Engineer: The target is the phage regulatory protein Rha from Burkholderiaceae.

Target sequence: MIDLPALPDPLLTVREGEPRADSRVVAKLFDKRHDHVLRDIHELVKSAPELEPNFGESFEVYASGNGAKRNRPYFLMAEQGLMLLVMGFTGEKALAIKMRFVAAFKEMRDLLNAHRAAFAERMRDWELRERESAQRGTVGAKAICVRKREKPALECERHSILDAVQLTLKLTRA

Starting binder: MSEIEKFAKEKGISLDDFKGSKITKEEYKKYLKEFKKYLKKLKKLVKKEKYDEKKFDKASAKAIFLSAILEFSKLN

Analyst: Every structure and outcome here reflects a computer model's view of the interface, with nothing measured in a lab.

Engineer: What does F56W do in the binder's third helix?

Analyst: Predicted binding is greatly improved, making this the parent sequence. Phe56 lies against target Glu79, Gln80 and Met83. Tryptophan keeps the latter two, while binder Tyr51 gains a hydrogen bond to Glu79 and packing against target Arg109. The larger ring may seat this region better.

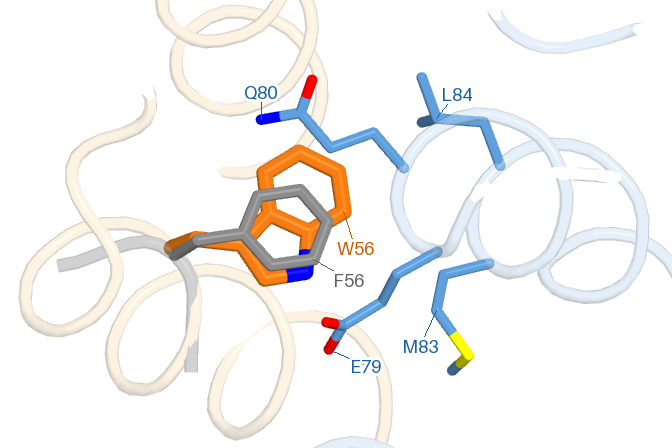
F56W beside target Glu79, Gln80, Met83 and Leu84, with the old side chain gray, the new orange and target residues blue. Throughout, dashed lines are the polar contacts of just the one model drawn; the discussion ignores those that don't recur across predictions.

Engineer: And V46Q+Y51Q+F72K?

Analyst: It is much less likely to bind, by the model, and is dropped. Binder Gln46 loses target Glu50, Gln51 finds no steady partner, and Lys72 trades ring packing for a hydrogen bond to target Gly91's backbone. Their separate effects are unclear.

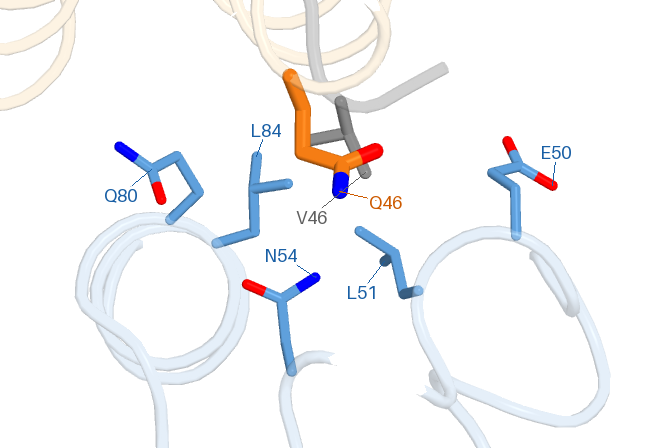
V46Q near target Glu50, Leu51 and Gln80.

Engineer: What about S60G, in the third helix?

Analyst: This replacement is predicted to be severely deleterious, so the parent sequence stands. Ser60 only grazes target Met87, yet with glycine the model cannot place the binder reliably. Glycine's flexibility may destabilize the helix.

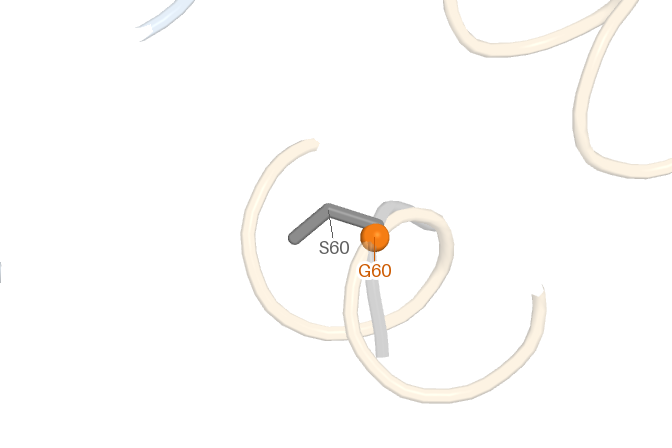
S60G, with no target residue close enough to draw.

Engineer: And S60L?

Analyst: It is expected to enhance affinity and joins the parent sequence. Leucine reaches target Met83 and Val102, probably filling hydrophobic space that serine leaves empty.

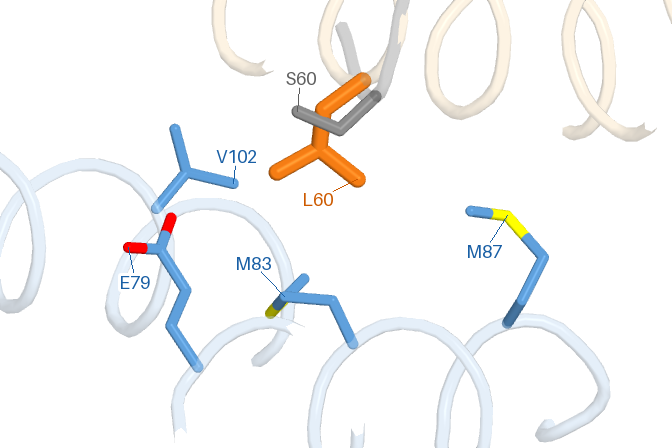
S60L among target Met83, Met87 and Val102.

Engineer: How does I4T fare in the first helix?

Analyst: Predicted binding is essentially unchanged, and Ile4 stays. Threonine only brushes target Met99, where isoleucine packs, suggesting that this contact contributes little.

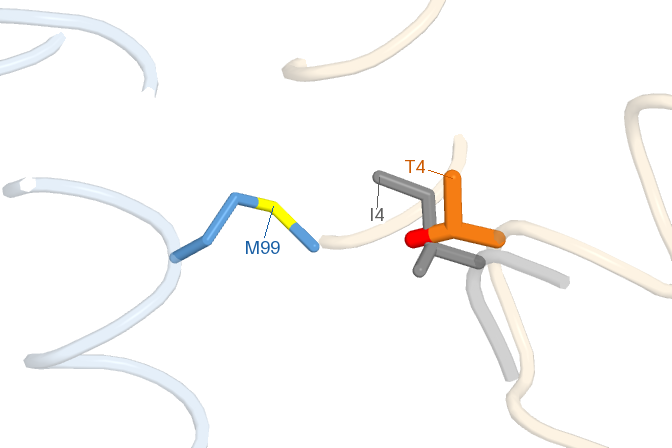
I4T beside target Met99.

Engineer: What happens with Y51S, in the loop before the third helix?

Analyst: The model predicts that it impairs binding, so it is discarded. Tyrosine hydrogen-bonds to target Glu79 and rests against Gln80 and Arg109. Serine, apparently too small, holds none of them.

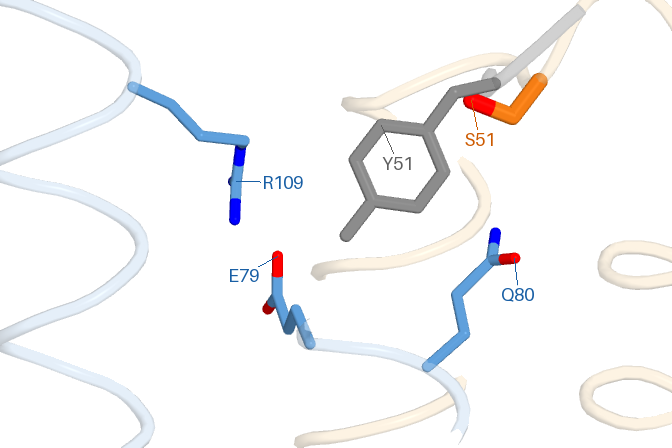
Y51S near target Glu79, Gln80 and Arg109.

Engineer: What about K47N+W56K?

Analyst: Predicted binding is sharply reduced, and neither is kept. In the parent sequence, Lys47 touches target Glu50, while Trp56 packs against Gln80 and hydrogen-bonds to Glu79. The variant has no dependable placement. Losing the ring is a plausible cause, though this step cannot isolate it.

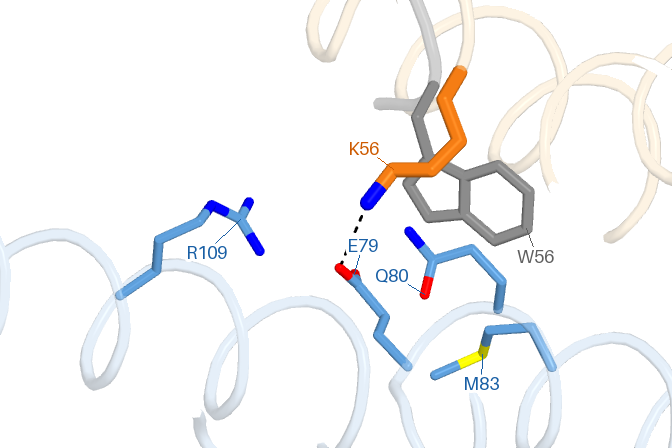
W56K near target Glu79, Gln80, Met83 and Arg109.

Engineer: And Y51L?

Analyst: That is predicted to be neutral, so tyrosine remains. Leucine gives up target Glu79 and Arg109 but keeps Gln80, and binder Trp56 gains packing against Glu79. Nonpolar bulk here seems sufficient without the hydrogen bond.

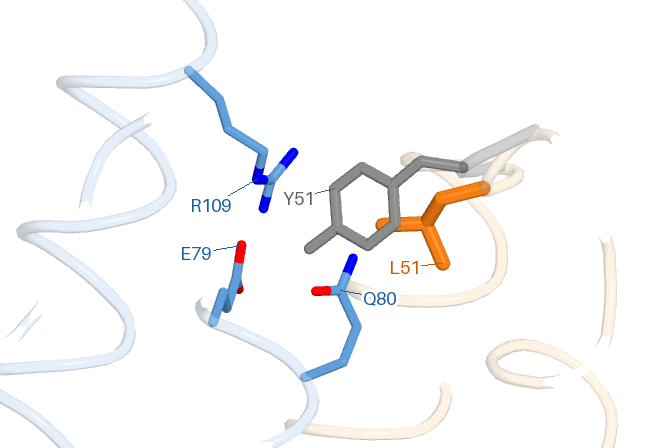
Y51L beside target Glu79, Gln80 and Arg109.

Engineer: What does F35S+L60Y+E71K give?

Analyst: A design far less likely to bind, by the model, which is set aside. No reliable complex emerges. The step removes binder Phe35's packing on target Met87, may crowd the Met83 and Val102 patch, and reverses a charge beside target Thr90. Any could be responsible.

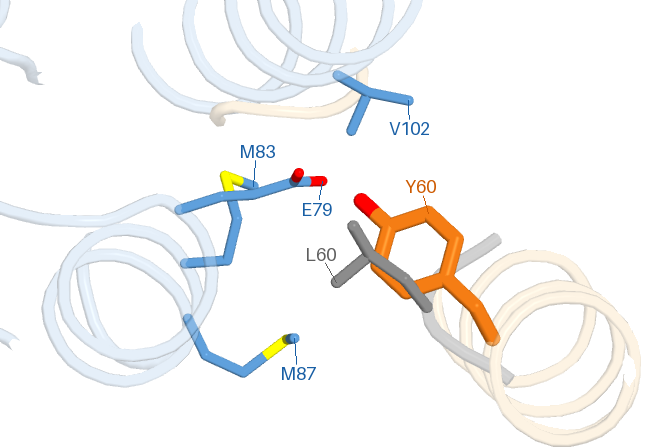
L60Y laid onto the earlier design's pose, near target Met83, Met87 and Val102.

Engineer: What about Y51Q alone?

Analyst: It is expected to reduce affinity greatly and is not kept. The binder shifts, and Gln51 hydrogen-bonds to target Arg158 instead of meeting Glu79, Gln80 and Arg109. A flexible polar side chain seems a poor anchor for this loop.

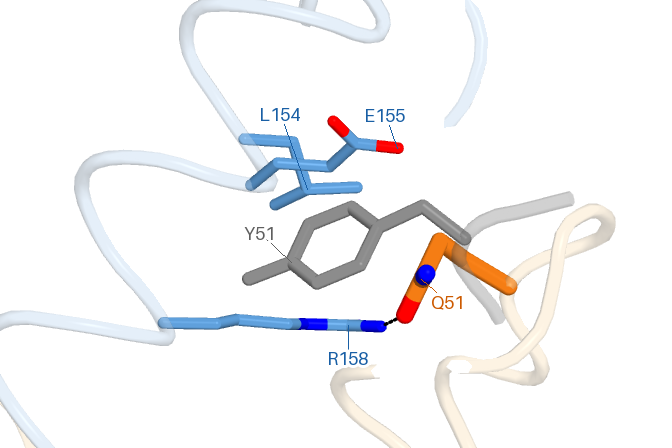
Y51Q with the old binder laid onto the new pose, near target Leu154, Glu155 and Arg158.

Engineer: And D16N+L42F+F72L?

Analyst: The combination is predicted to impair binding severely, leaving the parent sequence in place. Binder Asp16 normally meets target Met1, Leu42 meets Leu84, and Phe72 covers Gly91, Glu92 and Leu95. The variant's position is too uncertain to show which change matters.

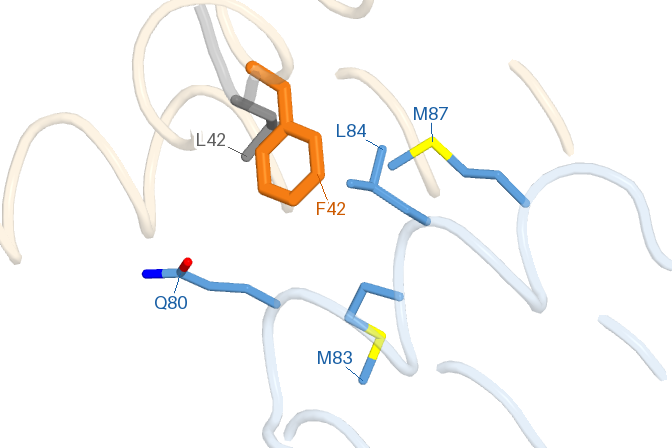
L42F near target Gln80, Met83, Leu84 and Met87.

Engineer: How about Y51F+E71D?

Analyst: Predicted binding is improved, and both carry forward. Binder Phe51 loses the hydrogen bond to target Glu79 but still packs against Gln80 and Arg109. Asp71, like glutamate, touches target Thr90 and hydrogen-bonds to Gly91's backbone. These contacts don't explain the gain or assign credit.

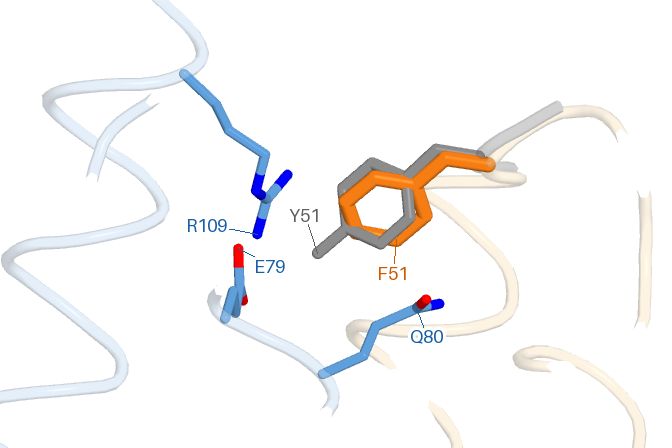
Y51F beside target Glu79, Gln80 and Arg109.

Engineer: What follows from I4V+S67H+F72Q?

Analyst: The design is more likely to bind, by the model, and becomes the parent sequence. Binder Val4 keeps target Met99. Where serine makes only glancing contact, His67 packs on target Gly88 and hydrogen-bonds to Lys98 and Met87's backbone. Gln72 exchanges ring packing for a hydrogen bond to Gly91's backbone. Polar partners may suit this exposed target loop, though no replacement is isolated.

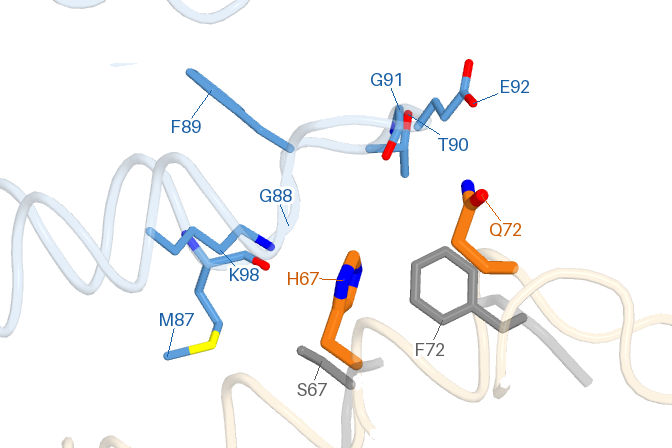
S67H and F72Q around target Met87, Gly88, Gly91 and Lys98.

Engineer: And V4I+W56F+Q72F?

Analyst: Together they are predicted to be strongly deleterious, and are dropped. Binder Ile4 still meets target Met99, but Phe56 and Phe72 lack the hydrogen bonds to Glu79 and Gly91. Phe56 also loses Met83, and binder Phe51 loses Arg109. This fits the earlier preference for tryptophan, although the other reversions may contribute.

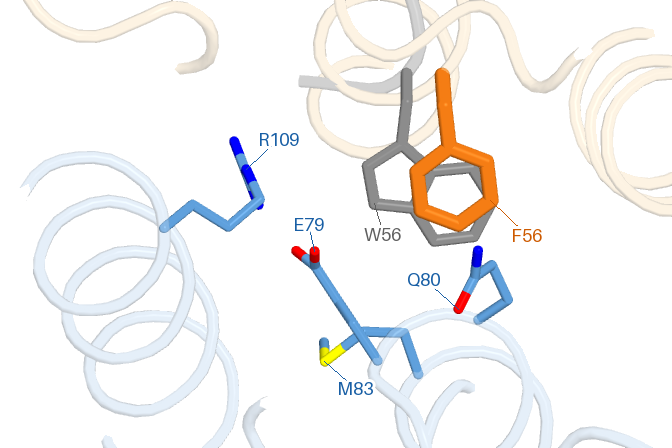
W56F beside target Glu79, Gln80, Met83 and Arg109.

Engineer: What about V4A+F51Q+I64V?

Analyst: Predicted binding is reduced, so none is retained. Binder Val64 preserves packing on target Met87 and Lys98, but Ala4 scarcely reaches Met99, and Gln51 loses Arg109 and only skims Gln80. Given its earlier result alone, glutamine is the likeliest cause.

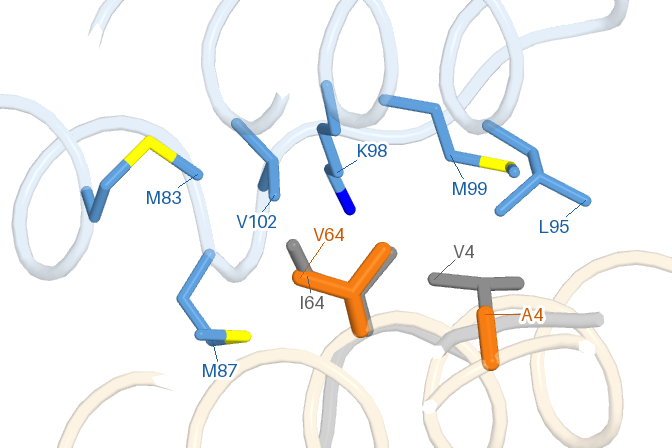
I64V and V4A near target Met87, Lys98 and Met99.

Engineer: And V46M, in the second helix?

Analyst: It is expected to reduce affinity, so valine stays. Methionine keeps target Leu51 and Gln80, but binder Phe51 loses Arg109, and Trp56 exchanges Glu79 and Met83 for Leu84. The longer side chain may displace those rings.

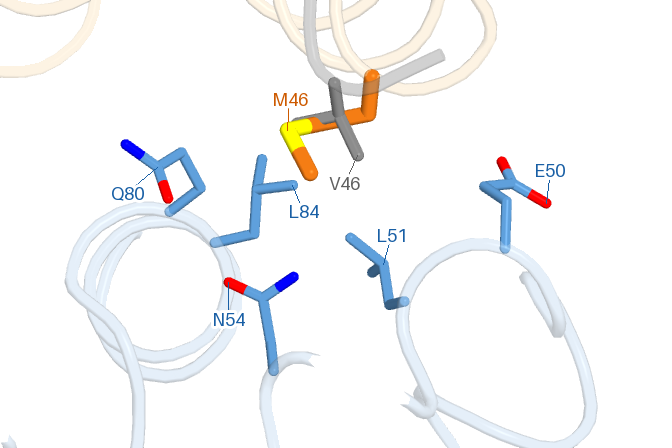
V46M near target Leu51, Gln80 and Leu84.

Engineer: What does I64T do?

Analyst: Predicted binding is about the same, and isoleucine stays. Threonine keeps target Lys98 but loses Met87, perhaps tolerably because binder Phe35 and Ala63 also cover it.

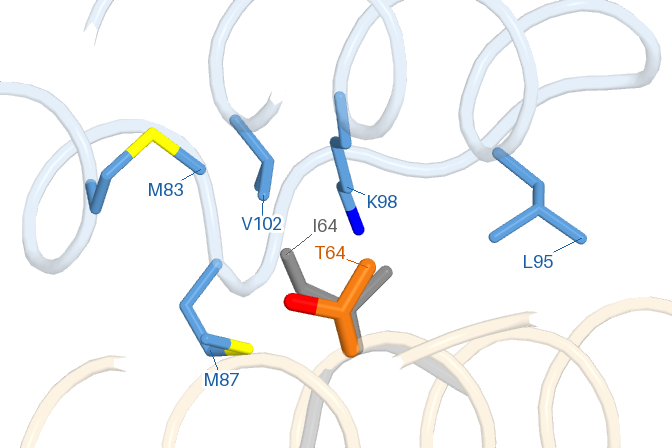
I64T near target Met87 and Lys98.

Engineer: Which design comes out best overall?

Analyst: The one carrying I4V+Y51F+F56W+S60L+S67H+E71D+F72Q, which is far more likely to bind than the start, by the model.

Final binder: MSEVEKFAKEKGISLDDFKGSKITKEEYKKYLKEFKKYLKKLKKLVKKEKFDEKKWDKALAKAIFLHAILDQSKLN

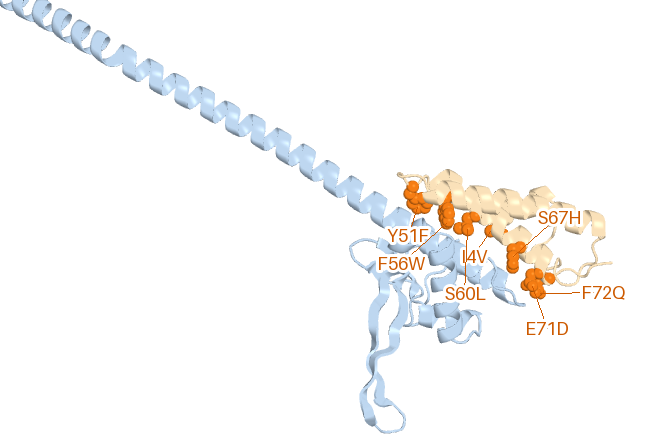
The final complex, with the target pale blue, the binder pale orange and side chains differing from the start as orange spheres.

Engineer: So what does this target want?

Analyst: The predictions favor nonpolar bulk against the target's Glu79, Gln80, Met83, Val102 and Arg109 surface: tryptophan at binder position 56, leucine at 60, and an aromatic ring or leucine at 51, with compact valine nearby at 46. Binder Phe35 and Leu42 cover target Met87 and Leu84, while Glu53 and Asp57 form salt bridges with Arg109, though none is tested alone.

Around the target's Gly88 to Glu92 loop, they favor backbone hydrogen bonds from binder His67, Asp71 and Gln72, with support only from combined replacements. Binder positions 4 and 64 tolerate threonine. The predictions argue against glycine at 60, serine or glutamine at 51, methionine at 46, and giving up tryptophan at 56.